Researcher: The target is a PilZ domain-containing protein from an unclassified member of the Elusimicrobiota, and the sequence may be one domain of it. Target sequence: MSPSRDKEYLPVSIRISMEESPFWGRIMAISPEKVELLSQFEFKKDKMLALEFELCGEKLEDIRGVVAAVLKDACGYFHYSLNLSDHNQQKALLEKILRLTAKT
The binder is a nanobody, numbered sequentially along the chain shown. Starting design: EVQLVESGGGLVQAGGSLRLFCAASGFTYDNPSAAWLRQAPGKRREWVALIFRSGRTDYADSVKDRFTISRDNAKNTVSLQMNSLKPEDTAIYFCARVSYLLGVLWGQGTQVTVSS

Predicted starting complex, target first:
Amino acid sequence: MSPSRDKEYLPVSIRISMEESPFWGRIMAISPEKVELLSQFEFKKDKMLALEFELCGEKLEDIRGVVAAVLKDACGYFHYSLNLSDHNQQKALLEKILRLTAKT
Amino acid sequence: EVQLVESGGGLVQAGGSLRLFCAASGFTYDNPSAAWLRQAPGKRREWVALIFRSGRTDYADSVKDRFTISRDNAKNTVSLQMNSLKPEDTAIYFCARVSYLLGVLWGQGTQVTVSS
């Protein structure tokens, strides 16, 4: 957790449903249980979002979270807090995070 | 800046018990997900016990029912109780905490040696 890297983000593809085109955003923070997300697009509280992104060069797909909070900033961008409540997903994500960071 | 320090390792005879402790210095996030991992000579580092923010736990099959991970939020520590130890449990044990901010904090490791 170095100060020099704490300003980076992960580009993310955001899907509301399989029938709609994906949206774009930035993951600002991630843990097995929670994601902080920045996007130009408005999603309602309680909406389920499916995320696709890369972590340490490995692609993660269909990571599902529910919008728990939203804040619009002065520039018109939306800041989201997503809850990741699926226990199997939490374990799989934690396993990947630990494996991908063990060499550091 | 948060640092993790493992302690409690050492030499123990097979069948014995040890308790490992992982303490964080400085400020930490409330109830971060944490893990104990181990690395035996010539092997990859593998997780053995997980504890999630909710308090839910999970264990690798090789240690299930013998190891218990727990967390003390007041003391900002995570511990691993290891019972019925086997020579195969010999390894360097590491604790890790998943930062809310896209990172993982790792300890330096503590040696556990189980003699027959």
Where does it sit?

Modeller: On a mostly greasy face of the target. A helix supplies Q90, K91, L94, E95 and L98, a neighbouring strand supplies A29, I30 and S31, and the loop after it holds P32 and E33. The binder's CDR2 covers the helix with L50, F52, R56 and D58, where D58 forms a salt bridge with target K91. CDR3 reaches the strand through V98, Y100 and L102. S33 in CDR1 hydrogen-bonds to target E33, and framework W47 and W106 hold the helix and its end. Structures and outcomes alike are computed, not measured, so any binding effect described here is a prediction that may prove mistaken.

Researcher: Take CDR3 first: V98->I + L101->V. V98 touches target S31 and P32, while L101 makes only marginal contact with A29. What happens?

Modeller: This candidate matches the working design in silico, so the working design stays. I98 keeps both neighbours and adds target L94, but V101 has no lasting contact. The extra reach of one side chain may simply offset the shortening of the other.

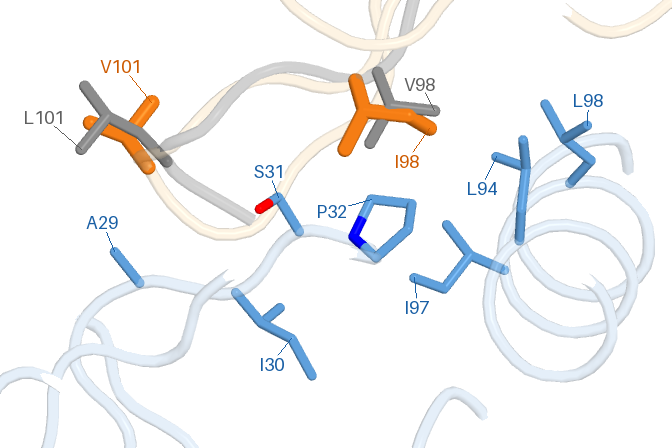
Close-up of V98->I and L101->V, old side chains gray, new ones orange, and target residues A29, I30, S31, P32, L94, I97 and L98 blue. Only one of the repeated predictions is pictured each time, with dashes for its possible hydrogen bonds; the text goes by what most predictions agree on, which may be fewer bonds.

Researcher: Next, two buried positions facing the helix: A35->V + L50->Q. A35 in CDR1 rests against target L98, and L50 in CDR2 against L94.

Modeller: It underperforms in silico by a wide margin and is dropped. The model gives no dependable placement for the variant, so its new contacts can't be read. One plausible reason is that Q50 brings a polar group to greasy L94, but V35 changes too, and the pair can't be separated.

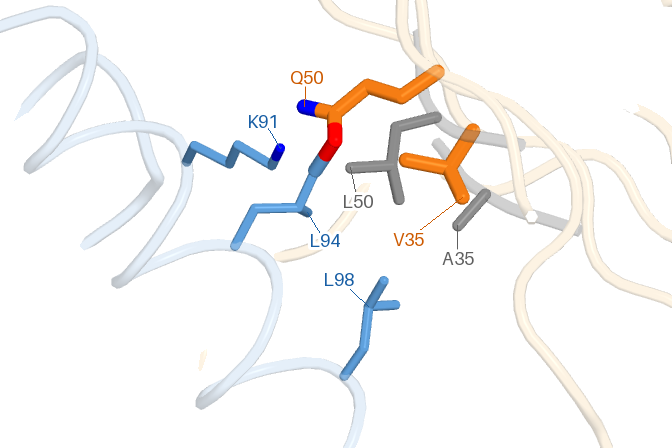
Close-up of A35->V and L50->Q beside target K91, L94 and L98.

Researcher: And S33->I + F52->L? S33 bonds to target E33, and F52 lies across Q90, K91 and L94.

Modeller: Far behind the working design in silico, so it is not kept. Again the predicted pose is too uncertain to interpret. I33 cannot make the side-chain hydrogen bond that serine offered E33, and L52 has no aromatic ring; either loss could matter.

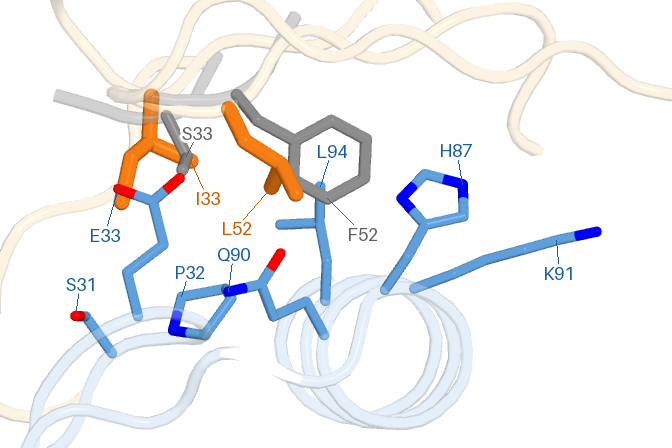
Close-up of S33->I and F52->L, with target S31, P32, E33, H87, Q90, K91 and L94.

Researcher: What about A35->G alone, which removes just the methyl group facing target L98?

Modeller: That candidate underperforms in silico, plainly though not drastically, and the alanine stays. G35 has no steady contact with the target. As a single mutation it is easy to read: the small greasy touch on L98 probably counts.

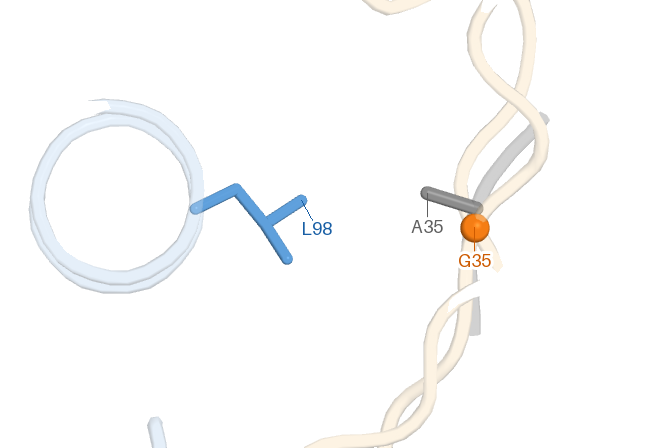
Close-up of A35->G beside target L98.

Researcher: Now S33->K + Y100->V, one in CDR1 and one in CDR3. Y100 touches target A29, K34 and E36, with a hydrogen bond to E36.

Modeller: It falls far short in silico, and the working design is unchanged. No trustworthy pose emerges, so the contacts don't explain the drop. On paper K33 could suit the negative charge of target E33, while V100 gives up the bond to E36; which of the two hurts is unresolved.

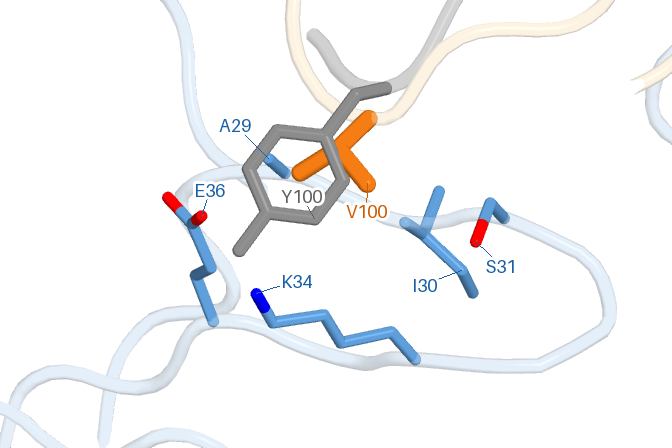
Close-up of Y100->V, with target A29, I30, S31, K34 and E36.

Researcher: Staying in CDR3, consider L101->Y + L102->F. L101 still has only its marginal contact, and L102 sits against target A29 and I30.

Modeller: This one outperforms the working design in silico and replaces it. Y101 now lies against target I30, L55 and I97, and its backbone pairs with the backbone of I30. F102 moves to target E8 and Y9. Larger aromatic side chains likely cover more of this greasy surface, though the credit belongs to the pair.

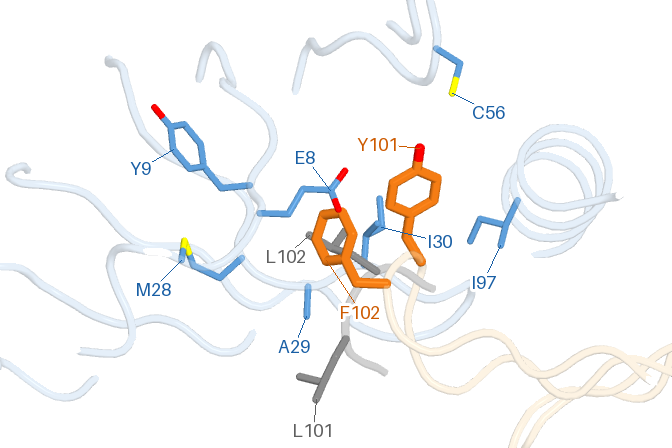
Close-up of L101->Y and L102->F, with target E8, Y9, M28, A29, I30, C56 and I97.

Researcher: With those two carried forward, S33->T adds a methyl group and keeps the hydroxyl. S33 currently bonds to target E33 and touches L94.

Modeller: In silico it ties with the working design, which therefore stays. T33 keeps both contacts and gains target P32. Elsewhere, R45 loses its bond to the backbone of target K103, and V98 loses L94 and I97. The local gain and distant losses may cancel.

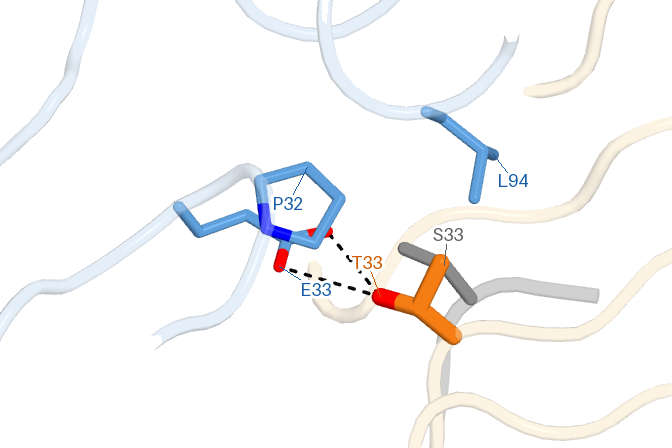
Close-up of S33->T beside target P32, E33 and L94.

Researcher: Then S33->D + D58->Y. This puts an acid near target E33 and takes one away from target K91.

Modeller: The candidate outperforms in silico, and both mutations are carried forward. D33 touches target P32 and L94 but loses the hydrogen bond to E33 and leaves two negative charges close together. Y58 gives up the salt bridge yet still rests against K91, perhaps through its broader aromatic surface. The backbone bond from R53 to E33 also goes. The contacts don't fully account for the gain, and neither mutation can claim it.

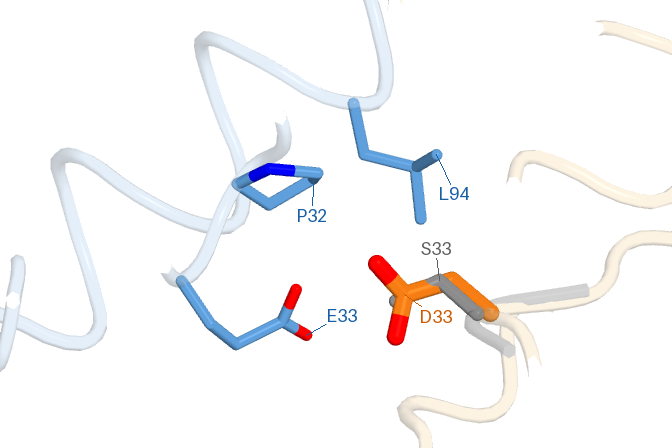
Close-up of S33->D beside target P32, E33 and L94.

Researcher: What if the new tyrosine is replaced and CDR3 changes with it: Y58->N + Y100->I? Y100 now rests against target I30.

Modeller: It underperforms badly in silico, so both tyrosines remain. N58 still reaches target K91, and I100 shifts to A29 and K34. The wider losses are more telling: D33 leaves L94, V98 leaves I97, and Y101 no longer pairs with the backbone of I30. That suggests a disturbed CDR3, without saying which mutation is responsible.

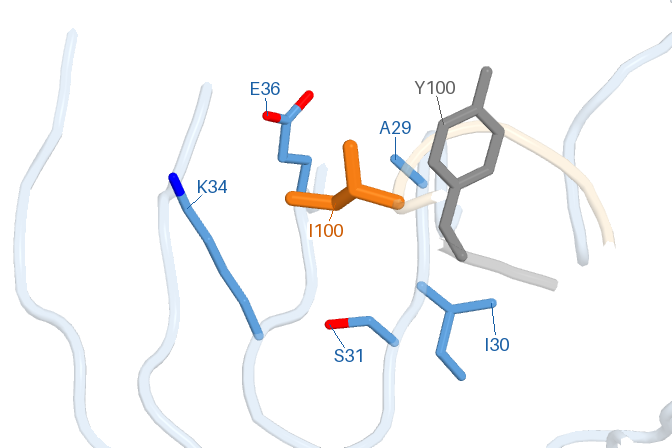
Close-up of Y100->I, with target A29, I30, S31, K34 and E36.

Researcher: Next a single mutation in CDR2, F52->H. F52 spans target P32, Q90, K91 and L94.

Modeller: Far worse than the working design in silico, so the phenylalanine stays. The variant has no reliable pose. Histidine is also a ring, but a smaller and more polar one, which probably suits L94 and P32 less well.

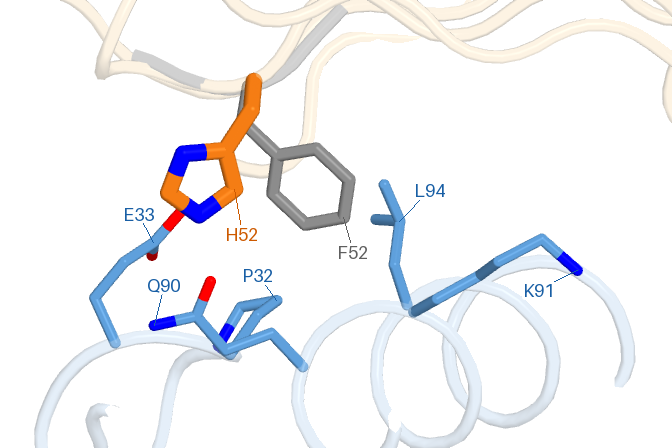
Close-up of F52->H laid onto the earlier design's pose, with target P32, E33, Q90, K91 and L94.

Researcher: And Y58->Q + A96->G? Y58 lies against target K91, while A96, at the base of CDR3, only grazes L98.

Modeller: This candidate trails by a wide margin in silico and is set aside. Its placement is too uncertain to show what became of either contact. Q58 lacks the aromatic face of tyrosine, and G96 may loosen the loop, so the cause stays open.

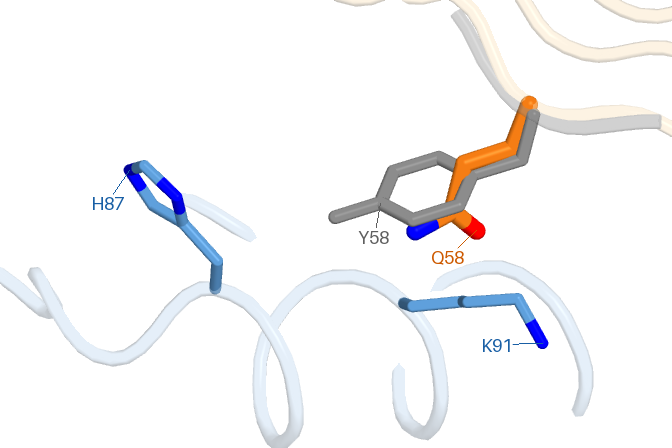
Close-up of Y58->Q laid onto the earlier design's pose, with target H87 and K91.

Researcher: Back to position 52, this time with a larger aromatic: F52->W.

Modeller: It too underperforms heavily in silico, and F52 is kept. The model again finds no settled pose. Tryptophan is greasy and aromatic, so lost character is an unlikely explanation; its bulk may be too much for the space between P32 and the helix.

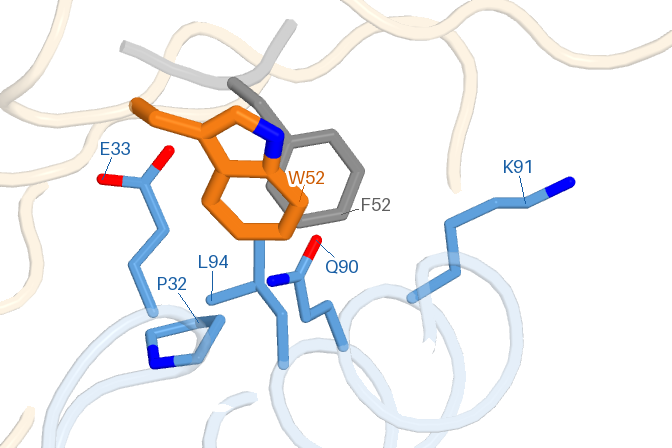
Close-up of F52->W, with target P32, E33, Q90, K91 and L94.

Researcher: Try returning the acid to serine while changing its CDR2 neighbour: D33->S + L50->N.

Modeller: Much worse in silico, so D33 and L50 stay. S33 regains its hydrogen bond to target E33, N50 still touches L94, and F52, R53 and Y101 each pick up a contact. Against that, A35 loses L98, W47 its bond to E95, and R56 its bond to Q90. Polar N50 is perhaps a poor partner for L94, but the pair hides its share.

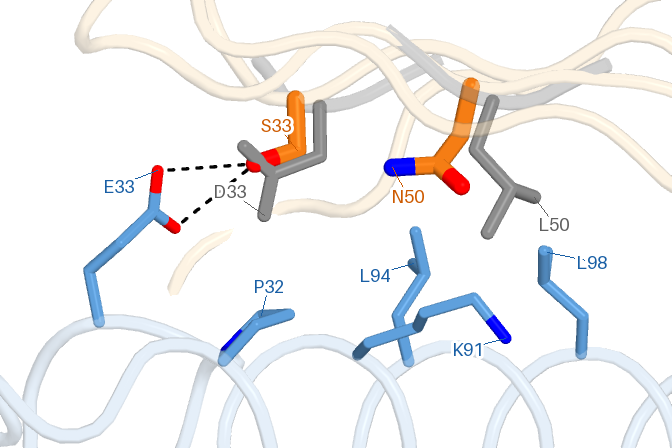
Close-up of D33->S and L50->N, with target P32, E33, K91, L94 and L98.

Researcher: Now Y100->N by itself, which swaps a large aromatic for a small polar side chain beside target I30.

Modeller: The mutation outperforms the working design in silico and is carried forward. N100 keeps target I30 and adds A29. That is a modest change in contacts, too little to explain the gain fully; a smaller side chain may simply fit better here.

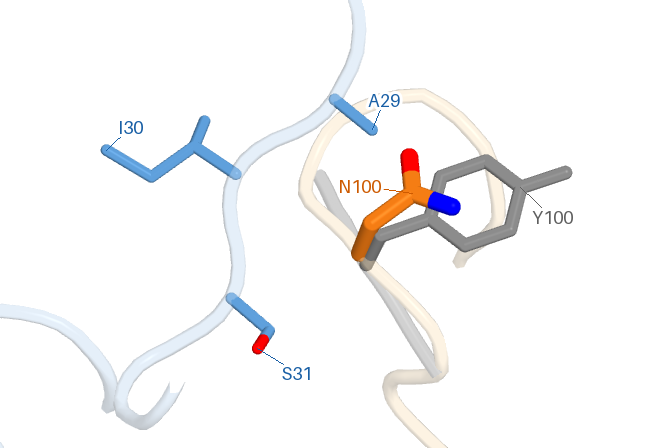
Close-up of Y100->N beside target A29, I30 and S31.

Researcher: With N100 in place, what does D33->S + Y101->F do? The second mutation removes only the tyrosine's hydroxyl.

Modeller: It performs on a par with the working design in silico, so nothing is carried forward. F101 keeps the backbone pairing with target I30 and the contacts with L55, I97 and T101, trading L10 for I30's side. S33 bonds to E33, and N100 gains a bond to the backbone of I30, but R53 exchanges its salt bridge with E33 for a backbone hydrogen bond. The aromatic ring probably matters more than the hydroxyl.

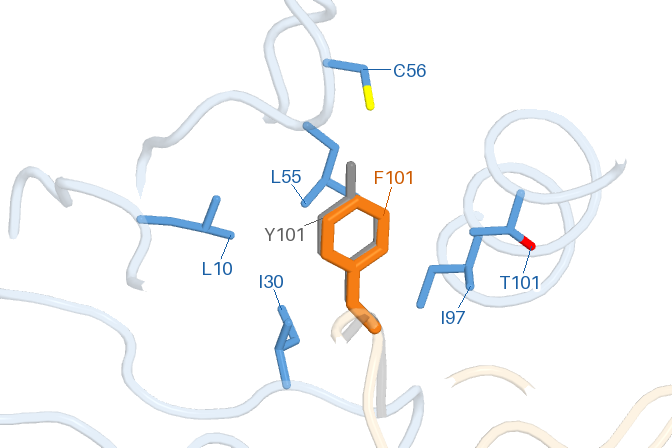
Close-up of Y101->F, with target L10, I30, L55, C56, I97 and T101.

Researcher: And F52->L + Y58->I, replacing both CDR2 aromatics with branched greasy side chains?

Modeller: The pair underperforms in silico, clearly but not by the widest margin, and is not adopted. L52 holds target P32 and Q90 and gains E33, but loses K91 and L94. I58 still touches K91. S54 gains hydrogen bonds to E33, while R53 loses its salt bridge there and R56 its bond to H87. Less aromatic cover over the helix is a likely factor.

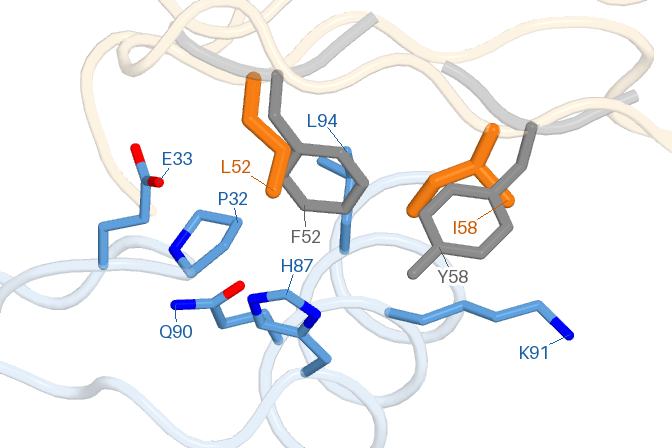
Close-up of F52->L and Y58->I, with target P32, E33, H87, Q90, K91 and L94.

Researcher: So which design is the overall best?

Modeller: The one carrying S33->D, D58->Y, Y100->N, L101->Y and L102->F. It far outperforms the start in silico, with a confident predicted interface, though whether it truly binds is unknown. Final design: EVQLVESGGGLVQAGGSLRLFCAASGFTYDNPDAAWLRQAPGKRREWVALIFRSGRTYYADSVKDRFTISRDNAKNTVSLQMNSLKPEDTAIYFCARVSNYFGVLWGQGTQVTVSS

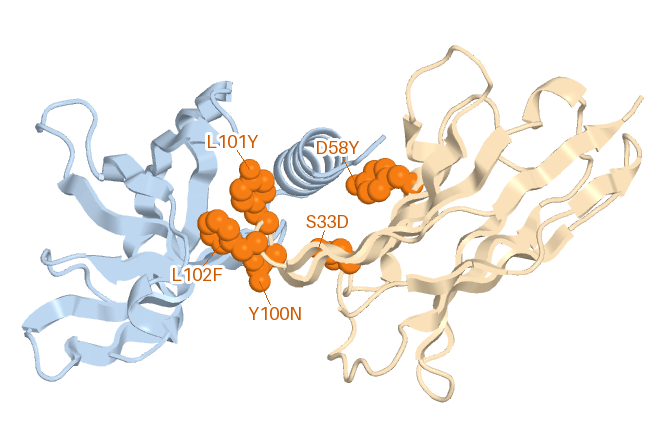
The whole final complex, target pale blue and binder pale orange, with the side chains that differ from the start as orange spheres.

Researcher: What does this target want from a binder?

Modeller: The predictions favor a greasy, closely fitted centre with polar contacts around it. F52 is the clearest case: histidine and tryptophan each fail alone, and leucine appears only in losing pairs, so keep phenylalanine against P32, K91 and L94. Keep A35 as well, since glycine alone costs performance; valine was tried only alongside L50->Q. L50 should probably stay greasy against L94, as both polar replacements sit in failing pairs.

In CDR3, aromatics at 101 and 102 suit the greasy strand and helix, and phenylalanine seems able to stand in for tyrosine at 101. Position 100 favors small, polar asparagine over tyrosine; valine and isoleucine fared badly there, though never alone.

At 58, tyrosine over K91 is the best choice seen, but its own effect was never isolated. Position 33 accepts serine, threonine or aspartate near E33, so the acid is not clearly needed; isoleucine and lysine appear only in failing pairs. Around the rim, R53 can pair with E33, R56 with H87 and Q90, and W47 with E95. Above all, avoid polar swaps against L94 and changes of size at F52, and test paired mutations singly before trusting either one.